# Designing a minibinder against an archaeal GP-PDE domain-containing protein

The target was a GP-PDE domain-containing protein from a Nitrososphaerota archaeon.

Target sequence: MEIIKHRINCISDIDSKFGAEIDVRDSNGKIVLSHDYPDKNSETLSNFLEHFPKNRLLAINVKSCGIENDVNNIVKQTHNNYFLFDFSLPYLLKSINMQIPCALRLSEYEKEQLNGPKWVWVDSFHSIWYDDKYIELIKNNGYKTVLVSPELHKRNNELDYQKIESLINKKLVDAICTDVPDKWK

Starting minibinder: SREERYREYAREAKEIFREYARERGLSRDERRRNIYYYFRGMDKEQYYYAYGEDYDYDYYRYRR

A model of the two together, with the target as the first chain:
Amino acid sequence: MEIIKHRINCISDIDSKFGAEIDVRDSNGKIVLSHDYPDKNSETLSNFLEHFPKNRLLAINVKSCGIENDVNNIVKQTHNNYFLFDFSLPYLLKSINMQIPCALRLSEYEKEQLNGPKWVWVDSFHSIWYDDKYIELIKNNGYKTVLVSPELHKRNNELDYQKIESLINKKLVDAICTDVPDKWK
Amino acid sequence: SREERYREYAREAKEIFREYARERGLSRDERRRNIYYYFRGMDKEQYYYAYGEDYDYDYYRYRR
């Protein structure tokens, strides 16, 4: 199982022991890393990739729809263990058609499955709404699964963590995105 | 300009969604009820240009 550190938008935050989740946006004709609106100090995607380990999973959260092909053309030159995700449905469909590595997003609100993505990003805004049977079905359909650690949505109840831990112990989780990577080691 | 790019992206997104909705036989009510979730992940300005609405977009986009 891969552990993905949430919101790694600076070179200084890279930890080679873990994967990274980054947030990409367009800024002045460049692709930069920023969760919020970028500023003059925002890292460029190209510079970030020069320092990110090629053997670690990179989850690329697309904050500005329409840039997906530009992002992929940059990343594919140096990396091959990544996916783009969290864009709108129209740009997911476009990215699938362009054979860009993608994750399908599922949540309490978004249940539609689509052919083409290799990954499924299973978000949980309010609760651990999924069970073992649901995750098993996704894996049996050939997807790799990424779960979201409860603290990313400001939840800290032990039952949520225990439910995810049970899934990990059953080998049902390919990656987890988290603010507390040492917890999941 | 950034505004021109975002209007172009919004127009493209609307065209792609129209084709998707036609292929799946989505009713007008289904499209309207779920529009927010279909376009979640789009920049706030791109969302406005696509549908001309201000919704609690930041709440869902920035929860993580």

All structures and effects on binding described here came from computation, not from experiment.

## Helix 1 and the target surface around P90

The first candidate carried E12P, in helix 1 of the binder, where the glutamate had rested against the target's K94 and formed a salt bridge with it. The predicted effect was strongly negative, and the binder could no longer be placed on the target with confidence. Proline has no charge to offer a lysine and no backbone NH to continue a helix's hydrogen bonds, so it probably cost the ion pair and distorted the helix as well.

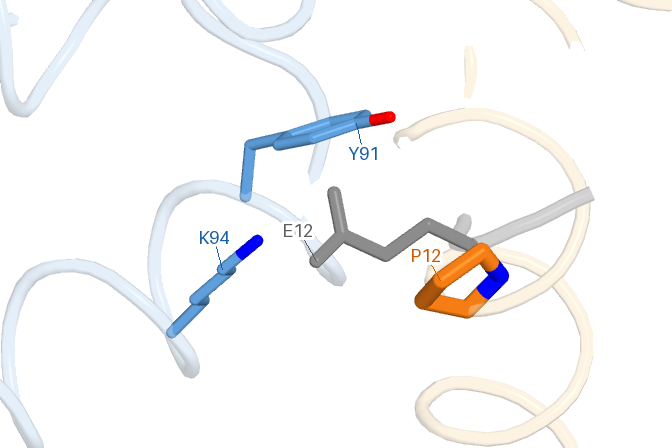
E12P beside target Y91 and K94, with the old side chain in gray, the new one in orange and target residues in blue. Here and below, any dashes link polar atoms that lie close in one sampled model; the text counts only contacts that most of the models share.

The next candidate combined R5N and I16Y, both in helix 1. R5 had made a salt bridge with target D26, while I16 had nestled against target P90, L93 and K94. The pair came out behind the starting design in the prediction. N5 found no lasting partner, and Y16 lay against target L89 and L114 in a shifted pose, in which binder Y9 left target G66 for P90 and K94. The tyrosine may have been too bulky for the isoleucine's site, although the lost salt bridge could also have been responsible.

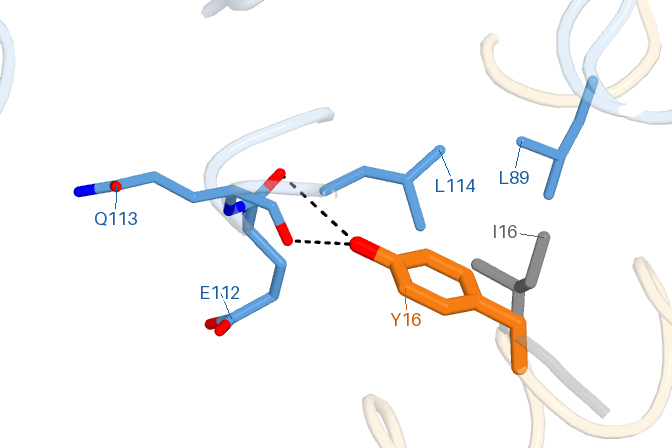
I16Y with target L89, E112, Q113 and L114, the old binder superimposed on the new pose.

F17H changed a helix 1 residue that had only grazed target P90. This candidate was predicted to bind more weakly than the starting design, which remained the running best. The histidine made the same marginal contact. Elsewhere, binder E12 gained packing against target Y91, and binder R40 lost its salt bridge to target E110. The local contacts did not explain the result, but a more polar ring may have supported the binder's own fold less well.

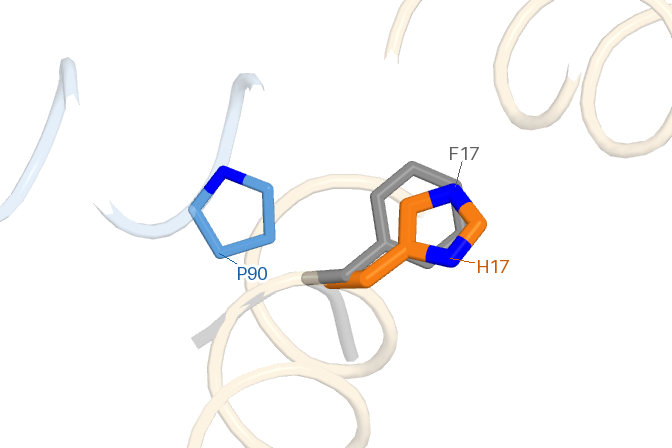
F17H shown next to target P90.

## Helix 3 and the C-terminal tail

K44P and Y51M were introduced together in helix 3, where neither original residue had kept up any contact with the target. The candidate came out far ahead in the prediction and became the running best, so both substitutions were carried forward. P44 just brushed target Y37, and M51 still had no regular partner, but binder Y6 and E12 gained packing against target D26 and Y91, respectively. Position 44 began its helix, a place where proline is often well tolerated and may have stiffened the backbone usefully. The benefit was probably indirect, and it could not be assigned to either substitution alone.

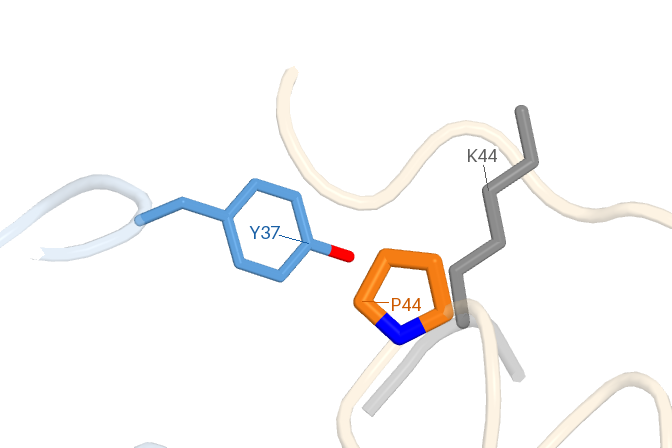
K44P shown near target Y37.

R64Q altered the binder's C-terminal residue, an arginine that had formed salt bridges with target D86 and D123 and leaned on H153. It was inferior to the running best by the score. The glutamine made only a hydrogen bond, involving backbone, with target R7. A shorter, neutral side chain presumably could not replace a positive charge reaching toward the aspartates.

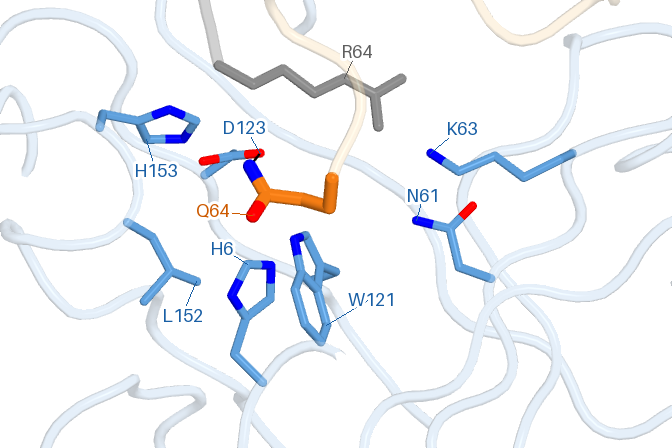
R64Q among target H6, N61, K63, W121, D123, L152 and H153, with the old binder overlaid on the new pose.

## Helix 1 at target Y37 and L93

Another candidate paired R2Y with I16K in helix 1. R2 had made only glancing contact with target Y37, whereas I16 had sat on the patch formed by target P90, L93 and K94. The substitutions were predicted to destabilize the complex severely, and no reliable binding pose emerged. A likely cause was the lysine, which would have brought a positive charge onto a largely nonpolar surface next to the target's own K94. A contribution from R2Y could not be excluded.

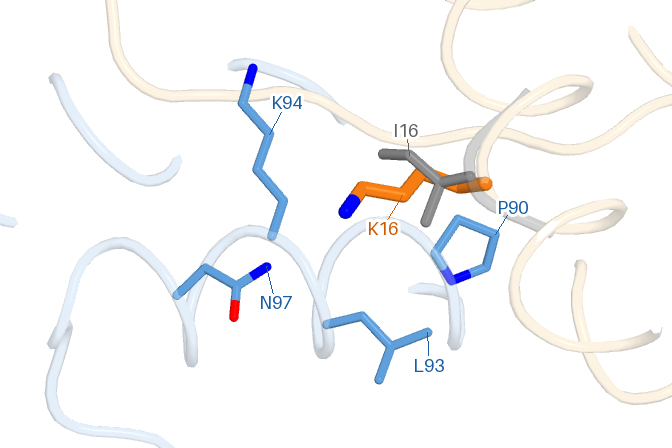
I16K with target P90, L93, K94 and N97, the variant superimposed on the earlier design's pose.

## The tail, the central loop and Q46

Q46E in helix 3 was tested with R63Y in the tail. Q46 had lain against target C65 and hydrogen-bonded to its backbone, and R63 had touched target F125 and made a backbone hydrogen bond with H153. This candidate fell far behind the running best in the prediction.

E46 still touched target C65, but now packed against target Y91 and hydrogen-bonded there instead. Y63 kept the F125 contact without the bond to H153. Binder R40 gained a salt bridge to target D86, while binder Y6 lost its hold on target D26 and binder E12 lost its hydrogen bond to Y91. Unlike glutamine, a charged glutamate cannot donate a side-chain hydrogen bond, which might have started the rearrangement, though the two substitutions were not tested separately.

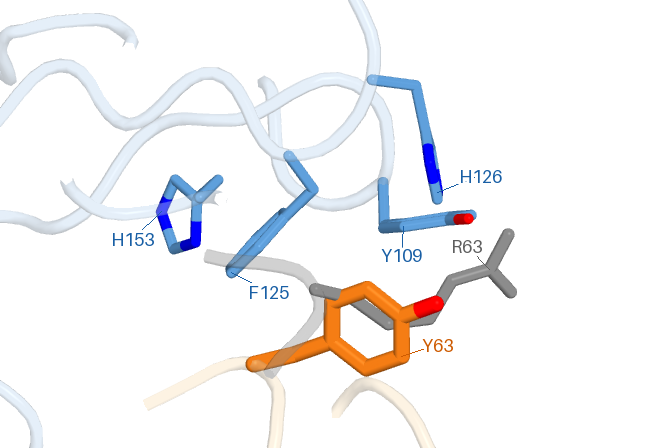
R63Y shown with target Y109, F125, H126 and H153.

R40H and R64M replaced two loop arginines at once. R40, just after helix 2, had formed a salt bridge with target E110, packed against target R105 and F125, and made a backbone hydrogen bond with R105 despite their like charges. R64 had engaged target D86, D123 and H153. Predicted binding was much weaker than for the running best.

H40 kept the packing and hydrogen bond with R105 and added a backbone-to-backbone bond with target S88. M64 settled against target H6, L152 and H153, with a backbone hydrogen bond to H35. The salt bridges at both positions were gone, as was some helix 1 packing. Relieving the repulsion near R105 apparently could not make up for those losses.

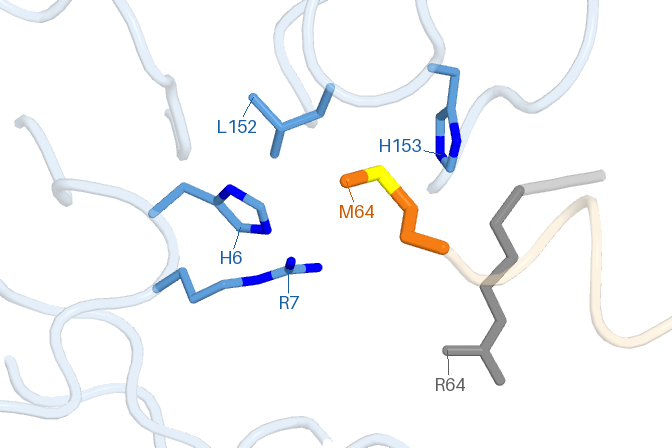
R64M with target H6, R7, L152 and H153, the old binder overlaid on the new pose.

R64F, on its own, put an aromatic ring in place of the arginine that had bridged target D86 and D123 and touched H153. The predicted effect was negative. The phenylalanine packed against target H6, L152 and H153 but offered the aspartates nothing. Since a polar and an aromatic replacement had each scored lower without any accompanying substitution, charge seemed to matter more here than extra nonpolar contact.

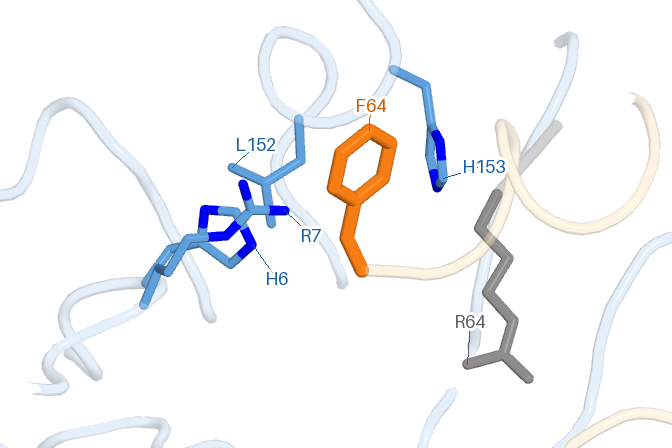
R64F beside target H6, R7, L152 and H153, with the old binder aligned to the new pose.

## Helices 1 and 2

I16P replaced the helix 1 isoleucine that had covered target P90, L93 and K94. By the score it was far inferior to the running best, and the prediction yielded no trustworthy pose. As at position 12, a proline in the middle of the helix probably disturbed the backbone while also removing a useful side chain. The proline retained at position 44 differed in sitting at the start of a helix, where its missing NH is not needed.

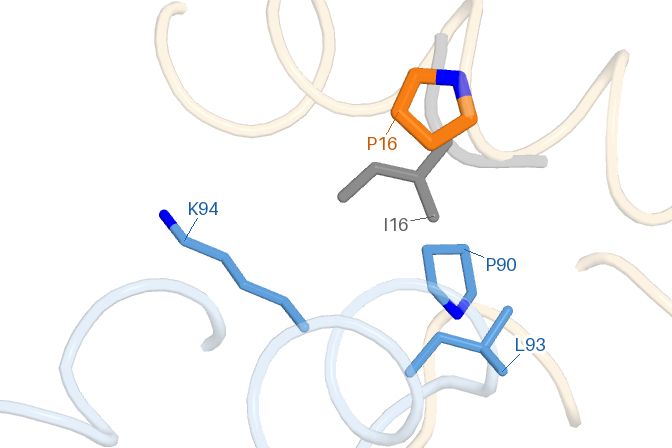
I16P with target P90, L93 and K94, the variant placed on the earlier design's pose.

R24L in helix 1 came together with F39Y in helix 2. R24 had formed a salt bridge with target E112, and F39 had rested on target P90. The combination was predicted to destabilize the complex greatly. L24 had no persistent target contact, and binder Y20 also lost its hydrogen bond to E112. Y39 stayed on P90, and binder R40 gained packing against target E110. Leaving E112 without these partners was a plausible cause, but so was placing a hydroxyl group in nonpolar surroundings at position 39.

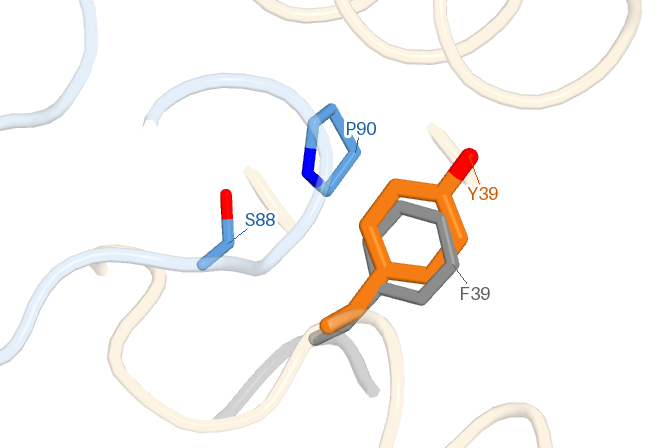
F39Y shown with target S88 and P90.

R31I changed a helix 2 residue that had no sustained contact with the target. It came out ahead in the prediction and joined K44P and Y51M in the running best. The isoleucine did not engage the target either, so contacts offered no explanation. One possibility was that removing a charge from an arginine-rich stretch eased repulsion within the binder.

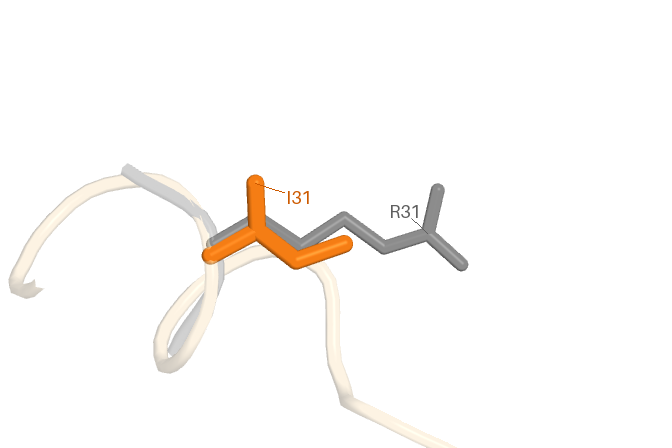
R31I on the binder, with no target residue near enough to be drawn.

## Around target C65, D26 and Y109, and back to the tail

Q46L in helix 3 was combined with R64K in the tail. In the updated running best, Q46 had touched target S64 and C65 and hydrogen-bonded to the C65 backbone. R64 had bridged target D86 and D123, lain against W121 and H153, and made a backbone hydrogen bond with H35. The predicted effect was negative and large.

L46 packed against target C65 and Y91 without the hydrogen bond, and K64 held no stable contact at all. Binder F17, R40 and M42 picked up contacts around target S88 and L89, while binder Y6 and Y9 let go of target D26 and C65, respectively. The lysine's behavior suggested that positive charge alone was insufficient, and that arginine's reach and flat guanidinium group mattered too. The loss of the amide at position 46 may have shared the blame.

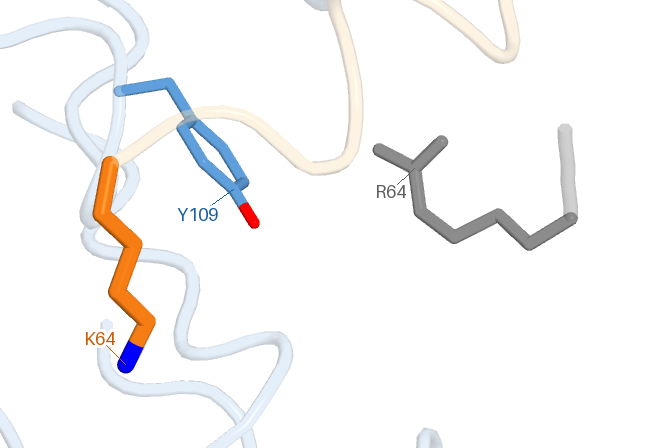
R64K with target Y109 drawn, the old binder superimposed on the new pose.

Y6V and Y37L exchanged two tyrosines for smaller aliphatic residues. Y6 in helix 1 had both touched and hydrogen-bonded to target D26, and the binder's Y37 in helix 2 had lain across target Y109 and E110. The candidate was predicted to bind far more weakly than the running best. V6 had no consistent partner, and L37 retained only Y109. Binder E12 also lost its contacts with target Y91, and binder D43 lost its salt bridge to target R25. The smaller side chains probably could not span the same gaps, although their individual costs remained unknown.

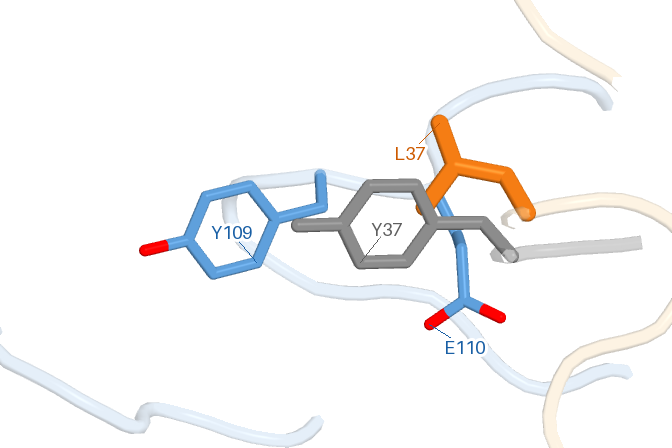
Y37L shown against target Y109 and E110.

Y9I in helix 1 was paired with R63K in the tail. Y9 had packed against target C65, G66 and Y91, with a backbone hydrogen bond to Y91, while R63 had been lying close to the like charges of target R25 and K63. This candidate was predicted to bind more tightly than the running best, and both substitutions were kept.

I9 preserved all of those contacts, so the aromatic ring appeared dispensable. The binder's new K63 remained near target R25, but it was no longer close to the target's K63 and now rested on target H35. Reduced repulsion, a neater fit at position 9, or both could have produced the gain.

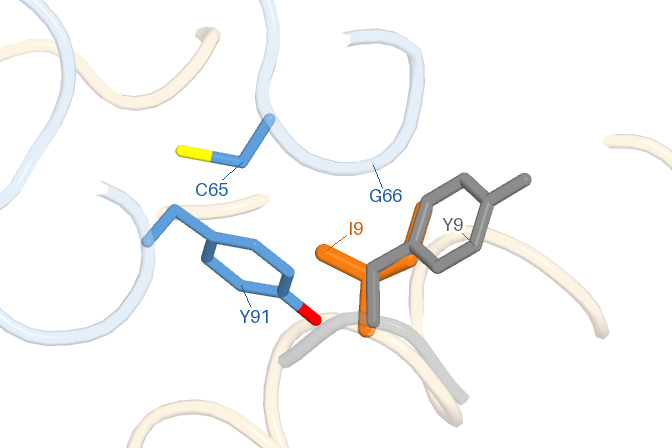
Y9I shown with target C65, G66 and Y91.

## The whole interface

The best design overall carried Y9I, R31I, K44P, Y51M and R63K. It was far superior to the starting design by the score, and its interface was predicted with confidence.

Final sequence: SREERYREIAREAKEIFREYARERGLSRDEIRRNIYYYFRGMDPEQYYYAMGEDYDYDYYRYKR

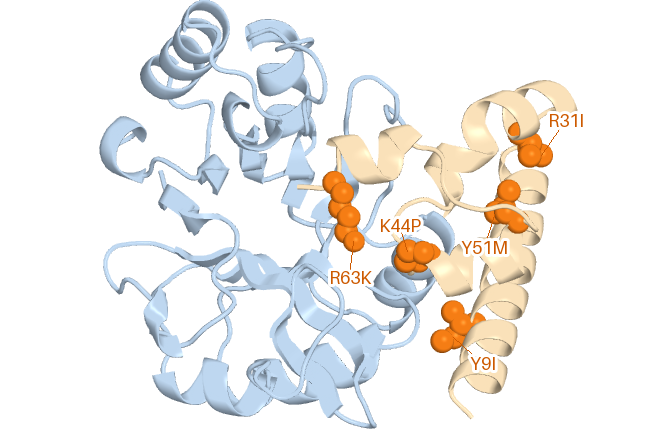
The whole final complex, with the target in pale blue, the binder in pale orange and side chains that differ from the start as orange spheres.

Against this target, the predictions favored a nonpolar center covering target L89, P90, Y91 and L93, supplied by binder A13, I16, Y20, Y38 and F39. Isoleucine was preferred at position 16 over every candidate that replaced it, and it also sufficed at position 9. Phenylalanine scored better than histidine at position 17.

Around that center, the favored designs kept complementary charges: binder R5 with target D26, E12 with K94, R24 with E112, R40 with E110, and D43 with R25. The clearest case was arginine at binder position 64, facing target D86 and D123, because single substitutions there lowered the score. Paired substitutions gave less direct support for tyrosine at position 6 to reach target D26, an aromatic ring at position 37 against target Y109 and E110, and glutamine at position 46 to bond to the backbone of target C65.

The predictions disfavored proline in the middle of helix 1, candidates with bulk or charge at position 16, and trading salt bridges for nonpolar packing. The predicted gains came from candidates that left those anchors intact and changed peripheral residues or preserved the existing packing.